The target was a restriction endonuclease type IV Mrr domain-containing protein from Alphaproteobacteria, possibly a single domain of it: MINGEAARRKVATAFAEAVDELVRDRMDGLVEEPDITSRLGQRLEDRFDGQILAGHRVRVISETVTSHGRGSLEKPLGADLYVALSVEDACGLTTTKGVLIQAKRRDRLDPAGLSKQCRRMMHVTRKGSVAWIYTRTGVDVVRATDTTKKEWPVLSASQFFDAVLKCTLGDLRRVPNGSFGNRRALKAMLEKMGADNAIWLELQEQ

The starting binder was a 114-residue nanobody: QVQLQESGGGLVQAGGSLRLSCAASGSDFAETEPGWYRQAPGKQREFVAISEKVEMSFAGSVKGRFTISRDNAKNTVYLQMNSLEPEDTAVYYCNVRDKQKWYWGQGTQVTVSA

A model of the two together, with the target as the first chain:
């Protein structure tokens, strides 16, 4: 958890801008959701790994599954992306939140299908499950619990990262074992969560 | 607070036209991005047309035949459907997106007979 609202919001905005930019850039043409989602880890690594952001050193690792054989539509959980976000304070205390994400393009959206996938993810984590809806202006984030409603309250990508960083969204128990950088632990989460992609972000207070 | 009411559905012969309407109440409609989706029997709901700030998007199967438009004074979005085919038979749903929420309508049935 980042101390100070201004620093937290600055970090959230920076991550959101990178995510929204990738989504906007890829929404043209015949690009499908997996092609967009699979590029998020590398974009965040290229942009932030080793950088200082609002008094915190950022580190990023990611893992992806290169194929699901023919059965990608058969995943029991339906998650496309798992994100872990860790904050280490000046005393060395680390807090980590995990999030399961189902991603859909707006022009490929079946609301009933999305709701069903979100319900399956909520069996793993209720507070840590969201949908990311890709639009030409960026990502709209919907809590999994809201996908059954006639009205879907929306978080921007910035509001999503801010909510995770202030512990109002995400799951403290659905996190990689051990210290940041353990790719085997991240891969284990990828497999355990049934997700196609996993990203682990660490913010270390300087 | 936004309520959506679709109208204009019905039975039409192949080659004919229909105009669907979706009236939105309780919002600043000018700042929204409305759209239309449809669901044929036994199929997933698919997008038909979306009016976004920078451009309009259409499903390939309806491009050139369907037009999306809006009347901000009436808080209404329209789907003009021309040269209808039996494959256009579906329940048509209005969707409205704003910065805070997505809203879904109840749907209106369109049936195109051969």
């Amino acid at each position: 958890m980042i101390n100070g609202e201004a620093a937290r919001r600055k970090v959230a905005t920076a991550f959101a801008e990178a995510v929204d930019e990738l989504v906007r850039d890829r929404m043209d043409g015949l690009v499908e959701e997996p092609d967009i989602t699979s590029r998020l880890g590398q974009r965040l690594e290229d942009r932030f790994d080793g950088q200082i952001l609002a008094g915190h050193r950022v580190r990023v690792i990611s893992e992806t599954v290169t194929s699901h054989g023919r059965g990608s539509l058969e995943k029991p959980l339906g998650a496309d992306l798992y994100v872990a976000l860790s904050v280490e304070d000046a005393c060395g205390l680390t807090t980590t939140k995990g999030v399961l994400i189902q991603a859909k393009r707006r022009d490929r959206l079946d609301p009933a299908g999305l709701s069903k996938q979100c319900r399956r993810m909520m069996h793993v984590t209720r507070k840590g499950s969201v949908a990311w809806i890709y639009t030409r202006t960026g990502v709209d984030v919907v809590r999994a619990t809201d996908t059954t409603k006639k009205e879907w309250p929306v978080l921007s990508a910035s509001q999503f990262f801010d909510a995770v960083l202030k512990c109002t969204l995400g799951d403290l128990r659905r996190v990689p074992n051990g210290s940041f950088g353990n790719r085997r632990a991240l891969k284990a989460m990828l497999e355990k969560m049934g997700a196609d992609n996993a990203i682990w972000l660490e913010l270390q207070e300087q | 607070q936004v309520q959506l009411q679709e109208s204009g559905g019905g039975l039409v012969q192949a080659g004919g036209s229909l105009r669907l309407s979706c009236a939105a109440s309780g919002s600043d409609f000018a700042e929204t991005e409305p759209g239309w989706y449809r669901q044929a029997p036994g199929k997933q709901r698919e997008f038909v047309a979306i009016s976004e700030k920078v451009e309009m998007s259409f499903a390939g199967s309806v491009k050139g035949r369907f037009t999306i438009s809006r009347d901000n004074a009436k808080n209404t979005v329209y789907l003009q459907m021309n040269s209808l085919e039996p494959e256009d038979t579906a329940v048509y749903y209005c969707n409205v997106r704003d910065k805070q929420k997505w809203y879904w309508g109840q749907g209106t049935q369109v049936t195109v007979s051969a």

The site on the target comprised the stretch from Arg106 to Pro111, a patch formed by Ile133, Thr135 to Thr137 and Asp140, and the segment from Lys149 to Val154. It mixed charged loops with hydrophobic side chains. Residues are numbered sequentially along each chain, without an antibody numbering scheme. All structures and binding outcomes here were computed, and none was measured.

## Variant 1: I50T

The binder was altered by I50T in CDR2, and its predicted grip on the target stayed about the same. Ile50 had rested against the target's Arg106 and Asp107, whereas the smaller threonine reached only Arg106. Nearby, the binder's Glu52 replaced Glu33 as the salt-bridge partner of Arg106, giving up its own bridge to the target's Arg136. The contact with Asp107 seemed dispensable or compensated, and Ile50 was kept.

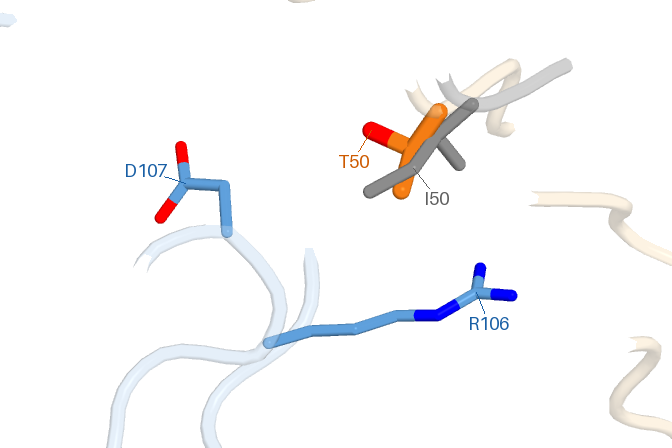
I50T beside target Arg106 and Asp107, with the old side chain in gray, the new one in orange and target residues in blue. In every panel, a dashed line is a polar contact in that particular model; the discussion ignores those that don't recur across predictions.

## Variant 2: E55S

The predicted affinity conferred by E55S in CDR2 exceeded that of the running best. Glu55 had formed a salt bridge with the target's Arg136, but it also lay close to the target's Asp28. The small, neutral serine only grazed Arg136 and removed the like-charge pairing. Relieving that repulsion was probably worth more than the salt bridge. This variant became the running best.

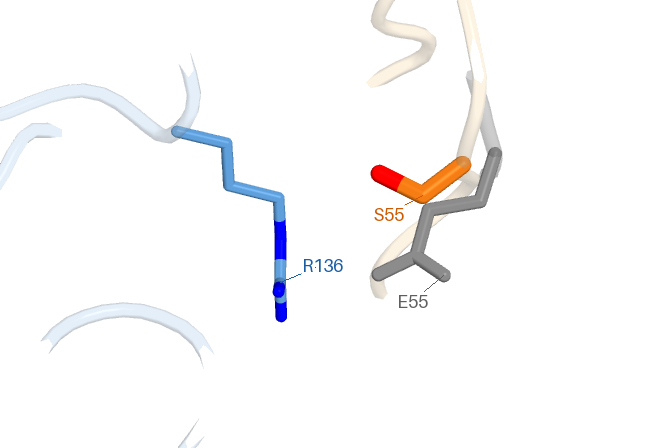
E55S beside target Arg136.

## Variant 3: V54G

Against the target, the V54G variant was predicted to perform better than the running best. Neither residue at this CDR2 position made a lasting contact with the target, but its neighbors shifted. The binder's Glu52 moved its salt bridge from the target's Arg136 to Arg106 and settled against Thr135, while the binder's Lys53 met Thr137. Glycine allows backbone angles that valine disfavors, which may have let the loop fit more closely. V54G was carried forward.

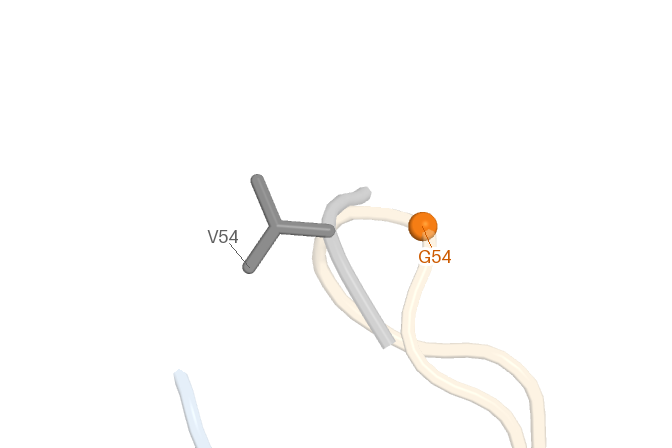
V54G, with no target residue near enough to be drawn.

## Variant 4: P34D

Introducing P34D in CDR1 loosened the binder's predicted grip. Proline and aspartate both merely brushed the target's Arg106. The binder's adjacent Glu33, however, traded its backbone hydrogen bond to Arg106 for a salt bridge, and its Glu52 left the target's Thr135. Proline restricts the backbone and may have held Glu33 in place. Pro34 was retained.

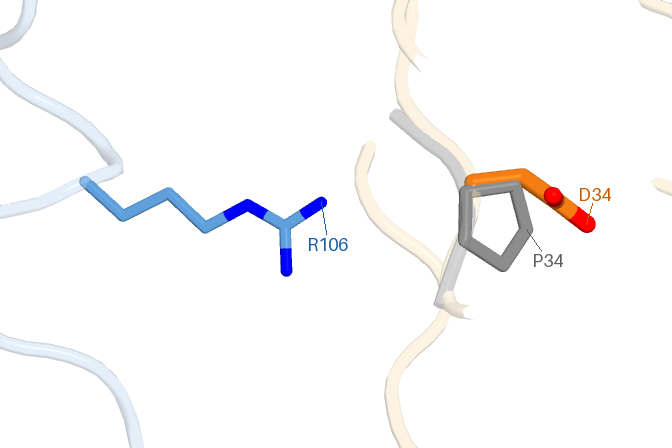
P34D beside target Arg106.

## Variant 5: P34E

The computed affinity with P34E trailed that of the running best by a wide margin. The longer acid still made little contact with the target's Arg106. The binder's Glu33 again lost its backbone hydrogen bond to that arginine, and this time the binder's Asn95 lost its hydrogen bond to it too. New salt bridges from Glu33 and Glu52 apparently could not make up for the disturbed network, and the mutation was dropped.

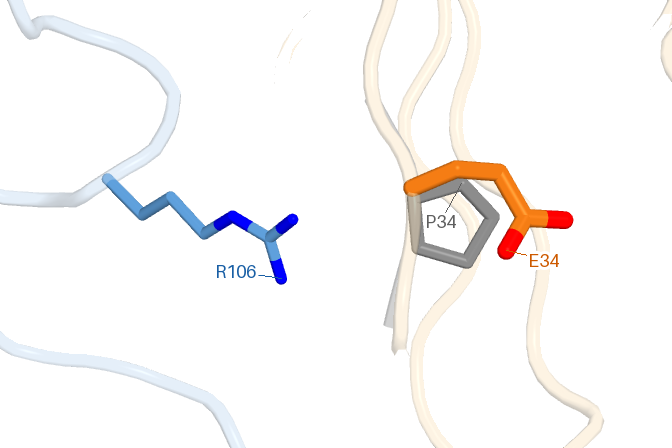
P34E beside target Arg106.

## Variant 6: S57N and Y103R

The variant combining S57N in CDR2 with Y103R in CDR3 was predicted to outperform the running best. Ser57 had hydrogen-bonded to the target's Arg136, and asparagine bonded to Asp107 instead. Arg103 lay against the target's Glu151 as the tyrosine had, adding a complementary charge, though without a salt bridge. The binder's Gln44 also came against the target's Asp110. Either mutation could have supplied the gain, and both were carried forward.

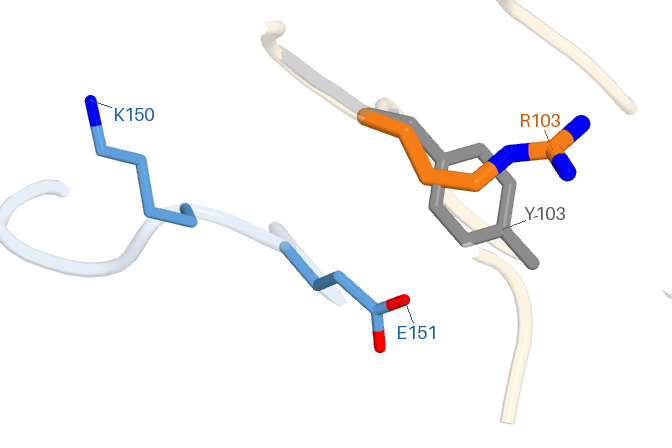
Y103R beside target Lys150 and Glu151.

## Variant 7: T32K

With T32K in CDR1, the binder's modelled hold on the target weakened. Neither threonine nor lysine touched the target consistently, and nothing else changed at the interface, so the contacts did not explain the loss. Thr32 stayed.

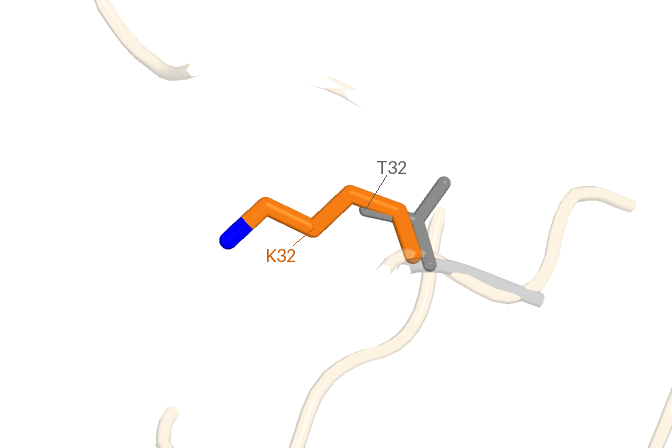
T32K, with no target residue near enough to be drawn.

## Variant 8: P34I and R97H

The predicted affinity conferred by P34I in CDR1 and R97H in CDR3 fell far below that of the running best, and no reliable bound arrangement emerged. Pro34 had only skimmed the target's Arg106. Arg97 had lain against Arg106 and Thr135, hydrogen-bonded to Thr135 and Thr137, and formed a salt bridge with Asp140. Histidine is shorter and mostly neutral, so it probably could not do the same, but the loss of the proline may also have contributed. Neither mutation was kept.

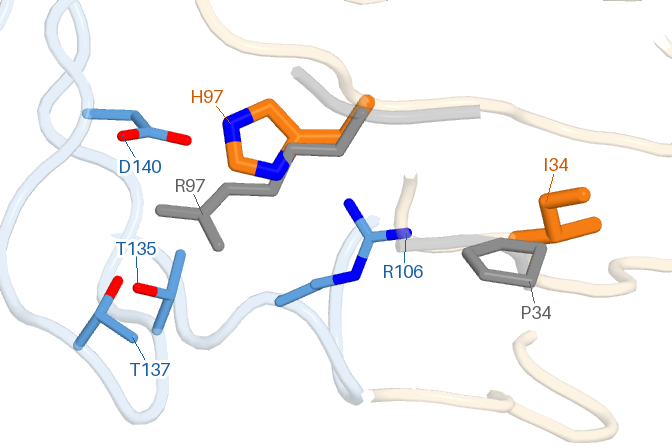
R97H and P34I, with target Arg106, Thr135, Thr137 and Asp140.

## Variant 9: S51G and R103D

The variant carrying S51G in CDR2 and R103D in CDR3 performed far worse than the running best in the prediction. Position 51 remained at the fringe of the target's Arg106. Asp103 still lay against the target's Glu151, but now set one negative charge beside another. Repulsion was a plausible cause, although glycine might also have destabilized CDR2. Both mutations were discarded.

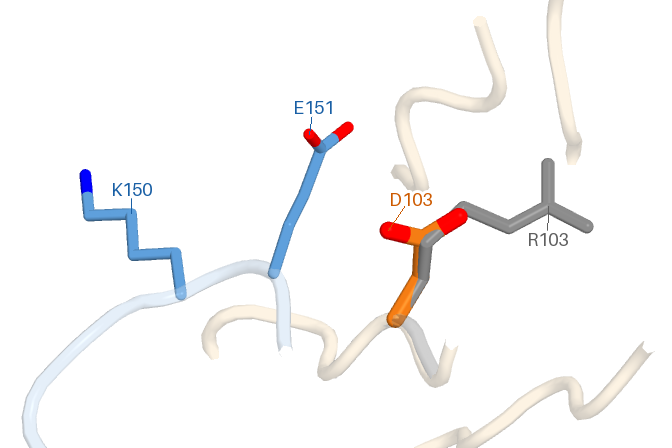
R103D beside target Lys150 and Glu151.

## Variant 10: E52S

Changing CDR2 by E52S loosened the predicted grip. Glu52 had formed a salt bridge with the target's Arg106, rested on Thr135 and Arg136, and hydrogen-bonded to the Arg136 backbone. Serine scarcely reached Arg136 and kept none of the rest. The binder's Glu33 took up a salt bridge with Arg106, which apparently could not replace the reach and charge of Glu52. The glutamate was retained.

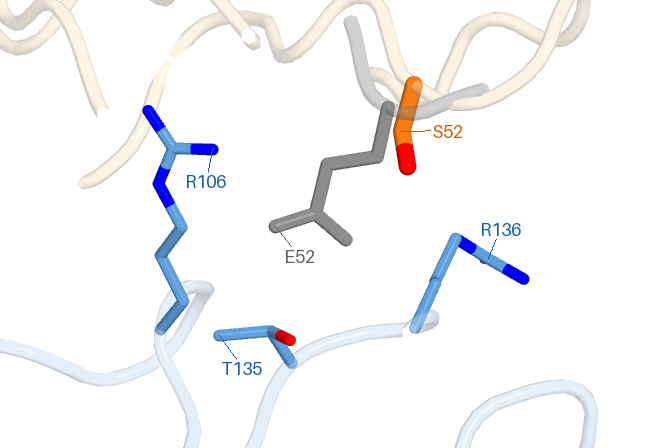
E52S beside target Arg106, Thr135 and Arg136.

## Variant 11: P34I and Q100R

The expected affinity of the variant with P34I in CDR1 and Q100R in CDR3 trailed that of the running best. Arg100 kept the glutamine's backbone hydrogen bond with the target's Val154, and Ile34 stayed marginal to Arg106. The binder's Glu33 lost its backbone bond to Arg106, as it had with acids at position 34, and Gln44 and Asn57 lost their contacts with the target's Asp110 and Asp107. This pattern pointed toward the missing proline without clearing Q100R, and neither mutation was kept. Because Ile34 allowed a bound arrangement here, R97H looked the likelier reason for its absence in variant 8.

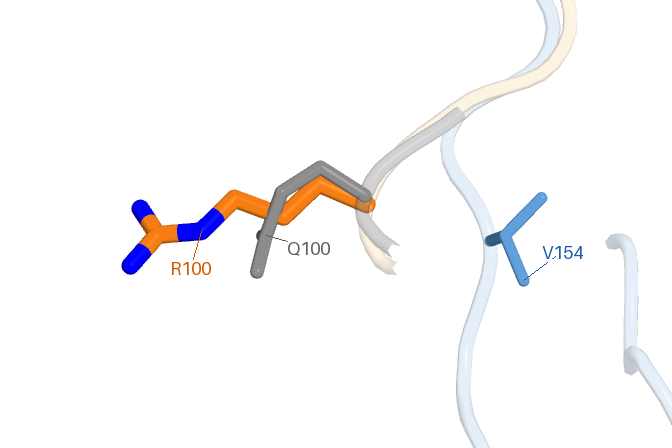
Q100R beside target Val154.

## Variant 12: N57T

Against the target, the N57T variant was predicted to perform on par with the running best. Threonine gave up the hydrogen bond from this CDR2 position to the target's Asp107 and only brushed Asp107 and Arg136. That bond therefore seemed to add little, hinting that Y103R had mattered more in variant 6. Asn57 remained.

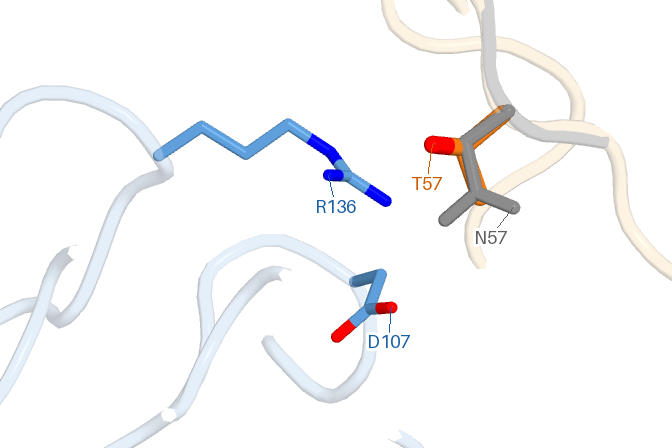
N57T beside target Asp107 and Arg136.

## Variant 13: F58Y

The F58Y mutation in CDR2 left the predicted grip much as it was. Neither aromatic ring made a persistent contact with the target, so the added hydroxyl presumably had no partner there. Phe58 was kept.

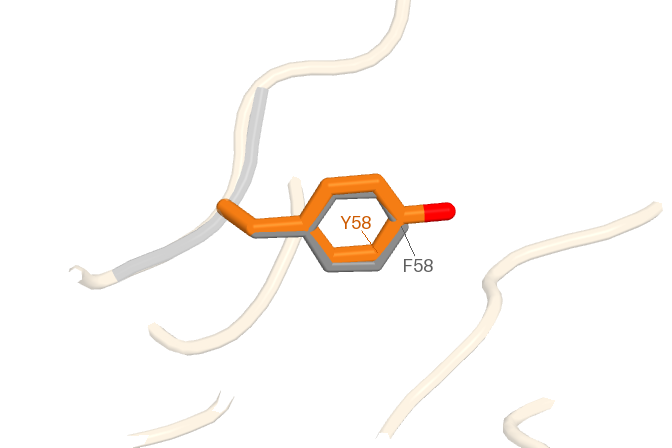
F58Y, with no target residue near enough to be drawn.

## Variant 14: E33I and S51I

The computed affinity with E33I in CDR1 and S51I in CDR2 lagged far behind that of the running best, and the binder had no dependable placement on the target. Glu33 had hydrogen-bonded to the target's Arg106 through its backbone, and Ser51 had lain at the edge of the same arginine. Branched hydrophobic side chains may have crowded this polar region or distorted the loops, but their effects could not be separated. Both were dropped.

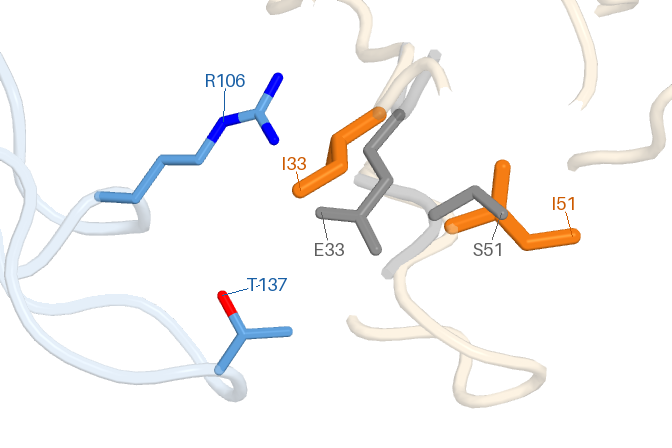
E33I and S51I, with target Arg106 and Thr137.

## Variant 15: K53L

The K53L variant was predicted to perform about as well as the running best. Lys53 in CDR2 had leaned on the target's Thr137, and leucine leaned on both Thr137 and Arg136. Neither the positive charge nor the extra packing appeared decisive, and Lys53 stayed.

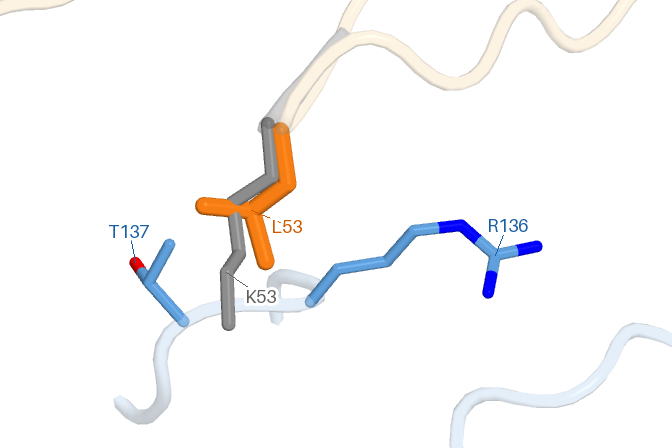
K53L beside target Arg136 and Thr137.

## The resulting design

The best design was variant 6, which carried V54G, E55S, S57N and Y103R. It was predicted to bind far better than the starting nanobody, with a confidently modelled interface.

Its sequence was: QVQLQESGGGLVQAGGSLRLSCAASGSDFAETEPGWYRQAPGKQREFVAISEKGSMNFAGSVKGRFTISRDNAKNTVYLQMNSLEPEDTAVYYCNVRDKQKWRWGQGTQVTVSA

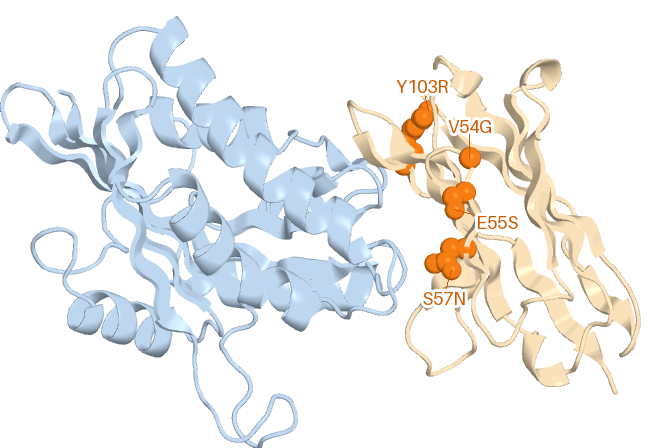
The whole final complex, with the target in pale blue, the binder in pale orange and the side chains that differ from the start as orange spheres.

## What the predictions favored

The target's Arg106 was the center of the modelled interface. The binder surrounded it with hydrogen bonds from Tyr37, Asn95 and the Glu33 backbone, and a salt bridge from Glu52. The predictions favored a long acidic side chain at position 52 and proline at 34, probably to hold the neighboring backbone. They also appeared to favor a long basic side chain at 97, reaching the target's Thr135, Thr137 and Asp140.

The binder's Trp102 and Trp104 covered the hydrophobic patch around the target's Leu109 and Trp152, and with Gln100 they paired backbones with the Lys150 to Val154 segment. Neither tryptophan was mutated, so the case for large aromatics there rested on contacts alone. Near the target's Glu151, the better designs carried positive charge at both 101 and 103.

In CDR2, the predictions favored glycine at 54 and a small neutral residue at 55, and tolerated the substitutions tried at 50, 53, 57 and 58. They argued against replacing Pro34, shortening Glu52, placing lysine at 32 and putting an acid at 55, near the target's Asp28. On evidence from paired mutations only, they also disfavored an acid at 103, histidine at 97, and isoleucines at 33 and 51.